Mutating a nanobody against a Spirosoma transposase domain

The target is the transposase IS110-like N-terminal domain-containing protein from an unclassified Spirosoma, possibly just one domain of it: MDIRYFIGVDVSKATLDWAVFDGKTIVLQAQSVNSPAAIRATVKLMKALPGFTVIESVGCLEHTGIYCAHLLSSLYKLKLPIWLESSLQIKKAGGLQRGKSDTIDAIRIAQYAFRFRDKMCLWHPPRPILQY

The starting nanobody, numbered sequentially along its chain, is: QVQLVESGGGLVQAGGSLRLSCAASRRTFSIRSMAWFRQAPGKEREFVAKINLGDGSTTYGDSVKGRFTISRDKGKNTVYLQMDSLKPEDTAVYYCAASEVSVSGVGERYFEYWGQGTQVTVSS

Folding the sequences together gives this model.
């Protein structure tokens, strides 16, 4: 799988911070509310990037508990590959530069995804359980 | 649906000042940025100014830096464009634009909602 765009998302209760890395530069930074409509609007803006396709992109985020639900559900419906990663792994790989804005954290997640892309583990929603 | 209503356009002498305002007619909690664009006759639409409604940061087009100031009314989805030291080349239709996403770019493609425009004419 050849990934062209590495999308880092820093998830908070009320807002999402986004950074899109193309392997050389951060080509887009954005901030939205944490809602399905705003998530769809943000991905729509990314479709204006040169050669953007969902199948050659990956959305990477830290596991932050229940605040990821809108993002996971919305990106999955949009067919964007999702890499859900532990906060500890991202922190260990990127060093400790806390206290910066959320957009800086999104940049680190995007760069982490590029740097460790050979270790990518795609997330899928749980399968429904059939009951008899 | 967000609707944008511009006001404050008109005729003004060169060297004068004018203040445009733009209000989102529907209060949606999701508007994250607002901007002004302008289009002179026979020219492409040009970025003028943008404000991030989250952190208040502003961006200006090179042709208006130092003369124009974008600001917001806190607690409302209303922005203003203060235009000072006006020149005949500032004559254009000025459009308010808004987005539910605050992006680092300034292109038209980053704005989903647009007003009808208000005419500004600067006479010599």
């Amino acid at each position: 799988m050849d990934i062209r765009y590495f999308i880092g998302v820093d998830v908070s209760k009320a807002t999402l911070d986004w950074a899109v890395f193309d392997g050389k530069t951060i080509v887009l930074q954005a901030q939205s509310v944490n809602s399905p409509a705003a998530i769809r609007a943000t991905v729509k803006l990314m479709k204006a990037l040169p050669g953007f396709t969902v199948i050659e992109s990956v959305g990477c985020l830290e596991h932050t508990g229940i605040y990821c639900a809108h993002l996971l559900s919305s990106l999955y419906k949009l067919k964007l590959p999702i890499w859900l990663e532990s906060s500890l792994q991202i922190k260990k790989a990127g060093g400790l530069q806390r206290g910066k804005s959320d957009t800086i954290d999104a940049i680190r997640i995007a760069q982490y995804a590029f740097r460790f892309r050979d270790k990518m583990c795609l997330w899928h929603p749980p399968r429904p359980i059939l009951q008899y | 649906q967000v609707q944008l209503v511009e006001s404050g356009g008109g005729l003004v002498q060169a060297g004068g000042s004018l203040r445009l305002s733009c209000a989102a007619s529907r209060r949606t909690f999701s508007i994250r940025s607002m901007a002004w664009f302008r289009q002179a006759p026979g020219k492409e639409r040009e970025f003028v100014a943008k404000i991030n409604l989250g952190d208040g940061s502003t961006t200006y087009g090179d042709s208006v830096k130092g003369r124009f100031t974008i600001s917001r009314d806190k607690g409302k989805n209303t922005v203003y464009l203060q235009m000072d030291s006006l020149k005949p080349e500032d004559t254009a239709v000025y459009y308010c634009a808004a987005s539910e996403v605050s992006v680092s770019g300034v292109g038209e493609r980053y704005f989903e909602y647009w007003g009808q425009g208000t005419q500004v004419t600067v006479s010599s």

All structures and binding outcomes here are computed predictions, and none is measured in an experiment.

What does R109→F do in the binder's CDR3, where the arginine only grazes the target's helical L45 and A48? Computed binding goes down sharply, and the variant has no reliable placement. Such light contacts do not explain the loss, though arginine's charge or flexibility may matter. The starting design remains the parent, the best design so far.

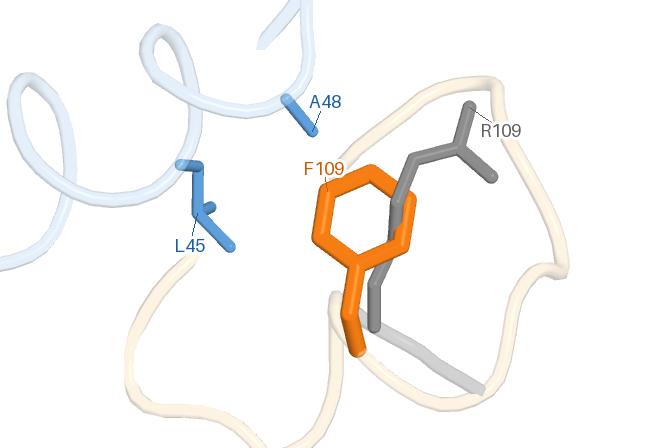
R109→F beside target L45 and A48, with the old side chain gray, the new one orange and target residues blue. Here and below, any dashes link polar atoms that lie close in one sampled model; the text follows the consensus of the predictions, so the two can differ.

How does S102→T + Y110→N fare? In CDR3, S102 forms a backbone-to-backbone hydrogen bond with the target's strand residue Q31, and Y110 rests against target L28. The pair is predicted to be very damaging, leaving the docking uncertain. Threonine's branch could crowd the backbone pairing, or asparagine could be too small and polar to cover the leucine.

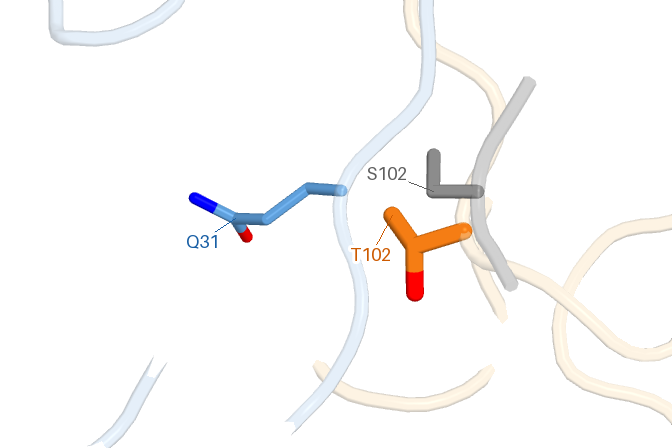
S102→T near target Q31.

What about E100→R + E112→D, also in CDR3, where E100 brushes target Q31 and S32 and E112 brushes target A41? The calculation disfavors this variant and cannot place it with confidence. One charge is reversed and one side chain shortened, but the faint original contacts do not reveal which matters.

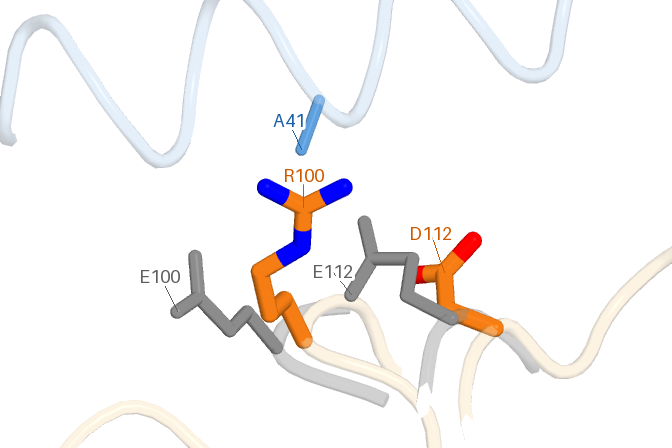
E100→R + E112→D with target A41.

What follows from R32→G + V101→F? R32, in CDR1, hydrogen-bonds to target Q31, while V101, in CDR3, nestles against A41, T42 and L45 of the target helix. Computed binding drops steeply, and no dependable complex emerges. Phenylalanine may be too large for the valine's niche, although glycine also removes a hydrogen bond and could loosen CDR1.

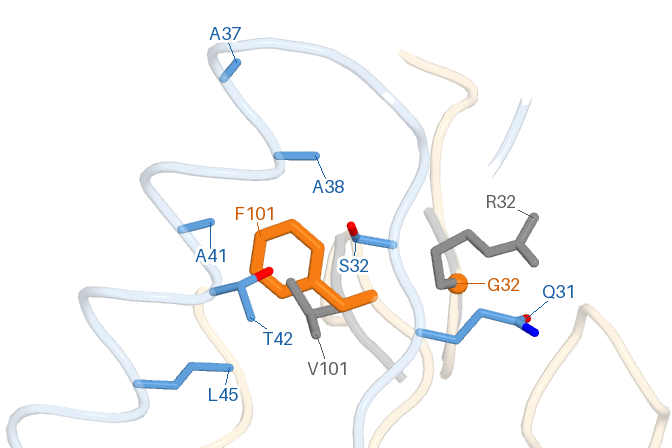
R32→G + V101→F laid onto the parent's pose, near target Q31, A41, T42 and L45.

How does V103→H change things, given that this CDR3 valine lies against L28 and A30 of the target strand? It is predicted to improve binding, and the variant becomes the parent. H103 keeps A30 and trades L28 for L45, while the binder's Y110 gains contact with target A48. The longer, flat side chain probably helps by bridging the strand and the helix.

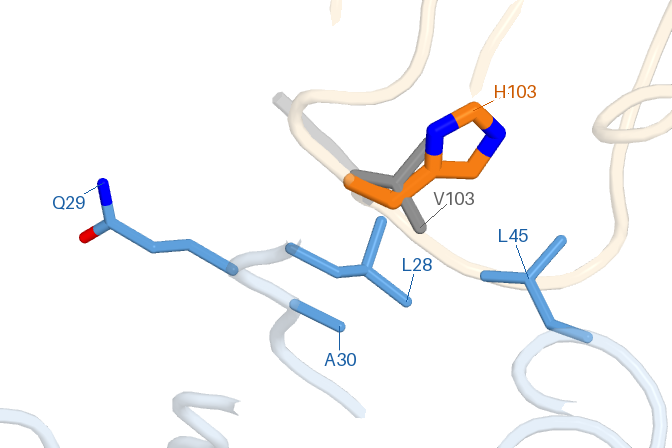
V103→H among target L28, Q29, A30 and L45.

What happens with S102→Q + Y110→I, when S102 pairs with the backbone of target Q31 and Y110 now covers target L28, L45 and A48? The calculation strongly disfavors the pair. Q102 keeps the backbone bond and R32 gains a hydrogen bond to Q31, but I110 reaches only L45. The binder's S104 also loses its packing against target Q29, and R109 lets go of A48. Losing the broad aromatic ring is a likely cause, though glutamine may contribute.

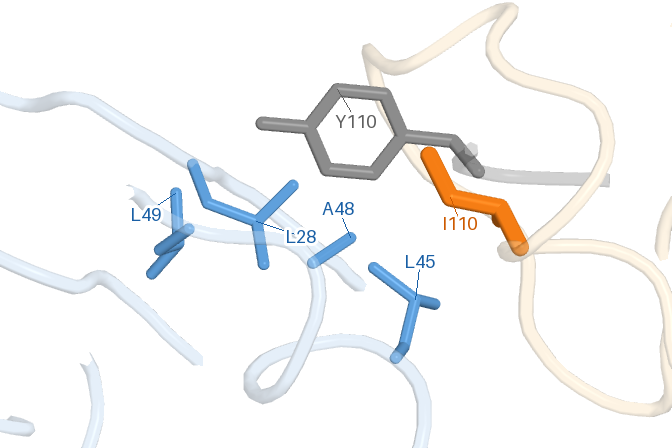
Y110→I with target L28, L45, A48 and L49.

What is the effect of S104→Y + G105→P in CDR3? S104 lies against target Q29 and hydrogen-bonds to its backbone, including a backbone-to-backbone bond, while G105 skims target L28. The mutations are predicted to impair binding severely, and the binder finds no convincing position. Either a bulky ring or a rigid proline could disturb the pairing with the strand.

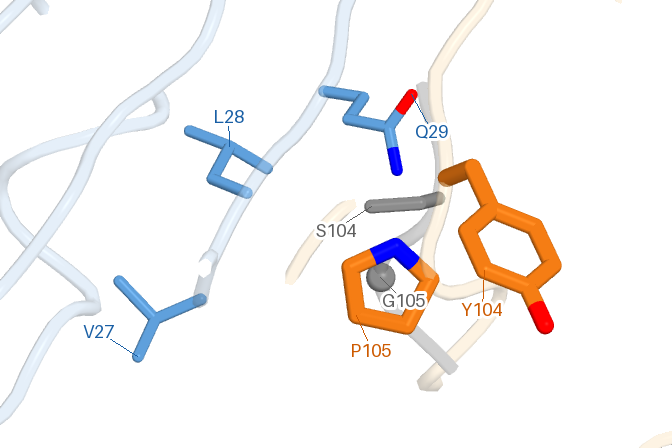
S104→Y + G105→P alongside target V27, L28 and Q29.

Where does S99→P + R109→V lead? S99, in CDR3, grazes target L45, and in this parent R109 leans on target A48 and hydrogen-bonds to its backbone. Computed binding goes far down, with no trustworthy pose. Valine's side chain cannot supply that hydrogen bond, and proline may distort the base of the loop.

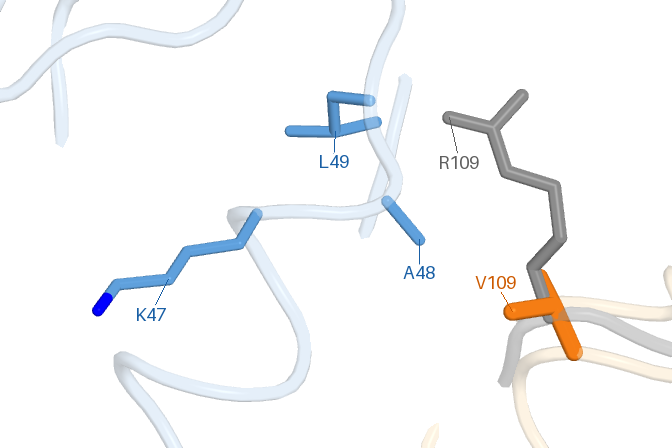
R109→V near target K47, A48 and L49.

And S99→Q + S104→N, which replaces the serine grazing target L45 and the one bonded to target Q29? The pair is predicted to be tolerated, with about the same outcome as the parent, and is not carried forward. Q99 settles against L45, N104 preserves the Q29 contacts, and the binder's E112 gains a salt bridge to target K44. Asparagine, small and polar, seems able to stand in for serine, yet the extra contacts bring no clear gain.

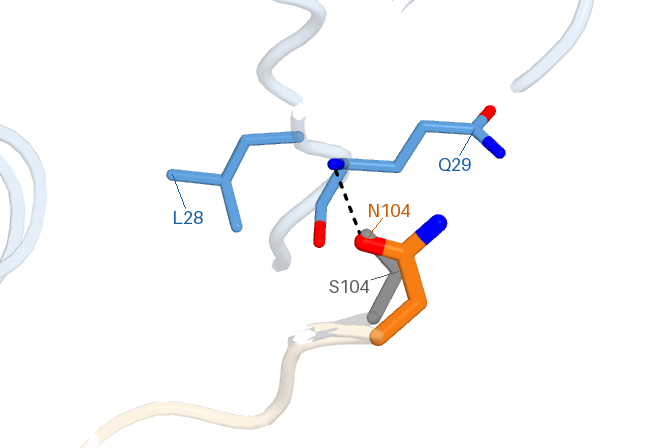
S104→N with target L28 and Q29.

What comes of R109→I + Y110→R, when R109 holds target A48 and Y110 spans target L28, L45 and A48? Predicted binding suffers heavily, and the arrangement of the complex becomes uncertain. The variant gives up a hydrogen-bond donor and brings a charge to a hydrophobic patch, and either could be responsible.

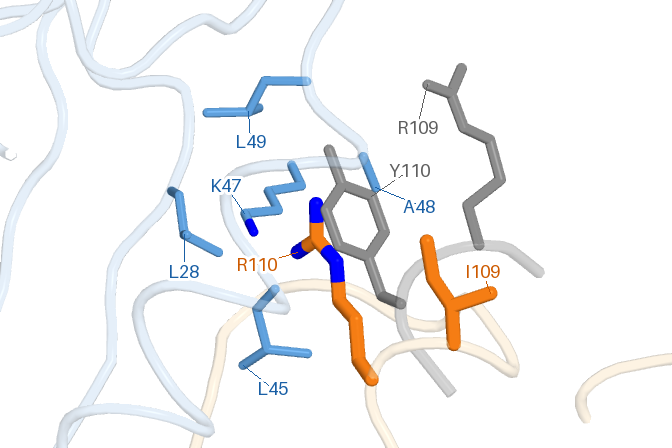
R109→I + Y110→R among target L28, L45, K47, A48 and L49.

How does the calculation treat V101→I + Y110→F, with V101 touching target A41 and L45 and Y110 covering target L28, L45 and A48? It favors the pair, which passes into the new parent. Both residues keep their partners, and the hydrogen bond from the binder's R109 shifts from the backbone of target A48 to that of K47. An added carbon and a lost hydroxyl may suit this nonpolar surface, but neither mutation can be credited alone.

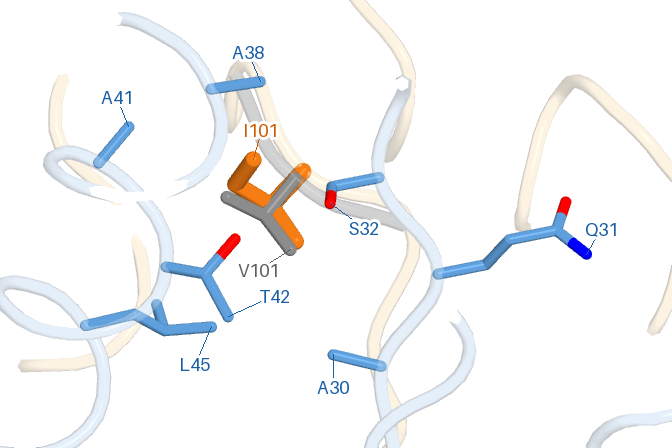
V101→I near target A38, A41, T42 and L45.

What does S104→V do by itself to the position that hydrogen-bonds with target Q29? Computed binding falls a long way, and the variant cannot be docked reliably. Valine is small but branched and nonpolar, so the result suggests that this site needs a side chain able to bond with the target's backbone.

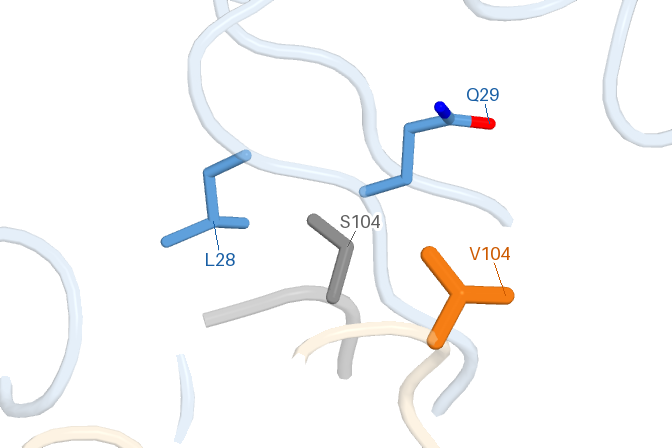
S104→V beside target L28 and Q29.

What of R32→S in CDR1, where the arginine now only brushes target V33? Computed binding stays about level, and the parent is retained. The serine makes no lasting contact with the target, so the arginine appears to add little in this parent.

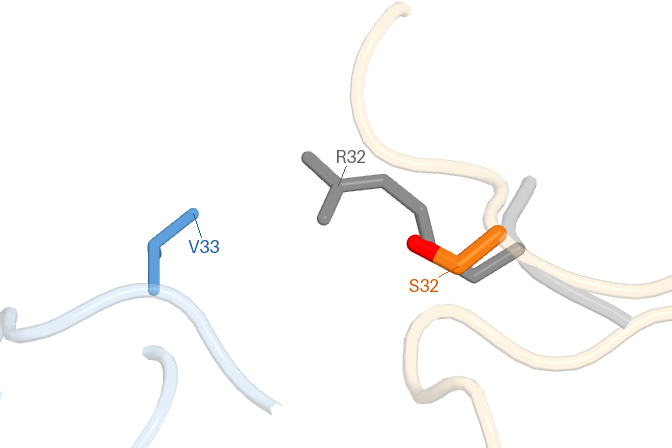
R32→S near target V33.

How does S104→E + R109→H turn out, with S104 bonded to target Q29 and R109 bonded to target K47 while resting on A48? It is predicted to be highly damaging, and the binding mode is left unresolved. Glutamate cannot normally donate a hydrogen bond as serine does, and histidine lacks arginine's reach, so both contacts may suffer.

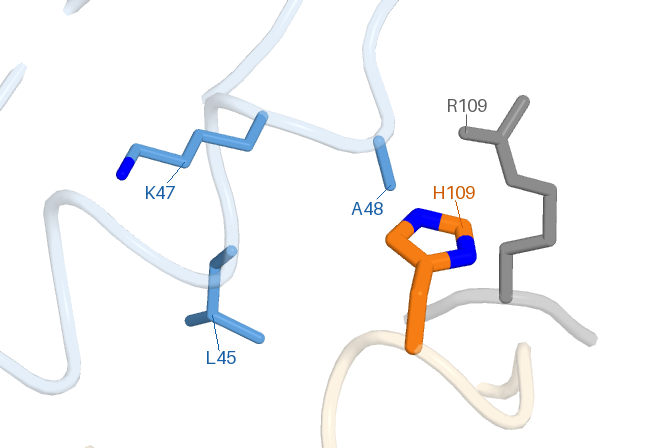
R109→H with target L45, K47 and A48.

What results from S99→W + F110→Y, where S99 grazes target L45 and F110 covers target L28, L45 and A48? Computed binding goes down. Yet W99 presses against L45, Y110 keeps the same partners, the binder's I101 adds target S32 and A38, and E112 forms a salt bridge with target K44. These contacts do not explain the decline, which might reflect tryptophan's bulk or the restored hydroxyl.

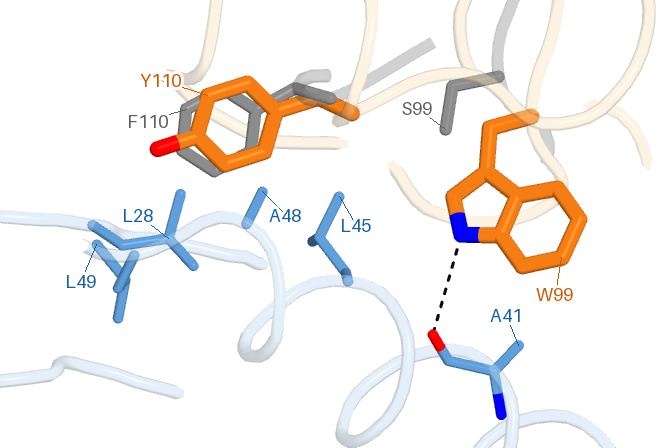
S99→W + F110→Y among target L28, A41, L45, A48 and L49.

What does S99→T + E112→W bring, given that S99 skims target L45 and E112 has no steady partner on the target? The pair is predicted to be advantageous and is kept. T99 makes no persistent target contact, while W112 lies across A41, K44 and L45 of the helix. The large ring's coverage is the likelier source of the gain, although threonine could help shape the loop.

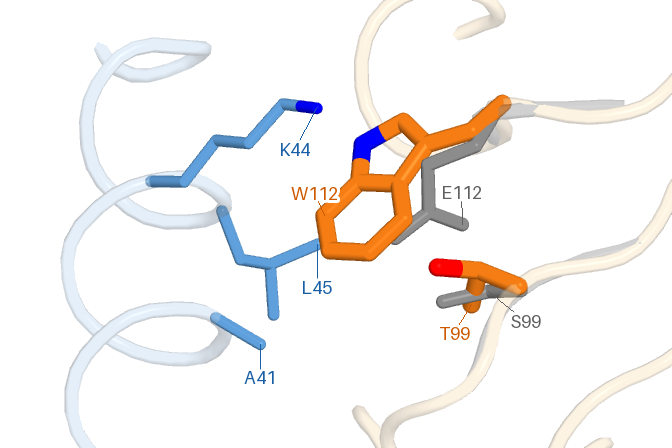
S99→T + E112→W with target A41, K44 and L45.

This variant is the best overall, with a confidently modelled interface and predicted binding far above that of the starting design. It carries S99→T + V101→I + V103→H + Y110→F + E112→W.

Its sequence is: QVQLVESGGGLVQAGGSLRLSCAASRRTFSIRSMAWFRQAPGKEREFVAKINLGDGSTTYGDSVKGRFTISRDKGKNTVYLQMDSLKPEDTAVYYCAATEISHSGVGERFFWYWGQGTQVTVSS

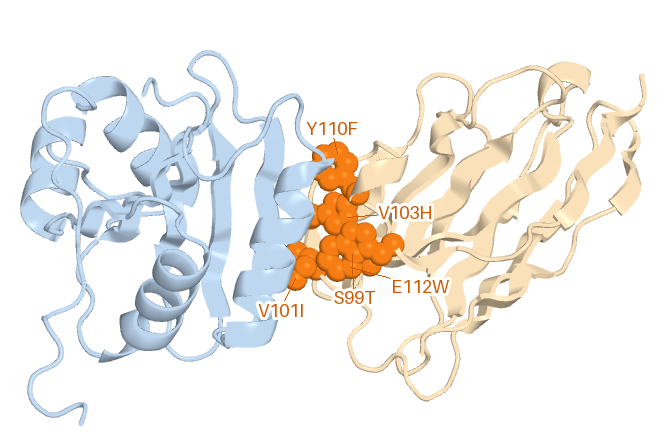
The whole final complex, with the target pale blue, the binder pale orange and side chains that differ from the start as orange spheres.

The predictions favor a CDR3 that pairs with the target's strand while covering the neighboring helix. Along the strand, binder S102 and S104 form backbone bonds with target Q31 and Q29. Position 104 appears to need a small polar residue, serine or asparagine, and valine is disfavored there. Serine is the safest choice at 102, though its replacements appear only alongside other mutations.

On the helix, the predictions favor packing around target L45 from four binder positions: an aliphatic isoleucine at 101, a histidine at 103 that also reaches A30, an aromatic phenylalanine at 110 that also covers L28, A48 and L49, and a broad tryptophan at 112 that extends over A41 and K44. Arginine is best kept at 109, where it bonds to the backbone of target K47, since every variant replacing it is strongly disfavored. With less certainty, because the evidence comes from paired mutations, the calculations argue against nonaromatic residues at 110, large rings at 99, 101 or 104, and proline at 99 or 105.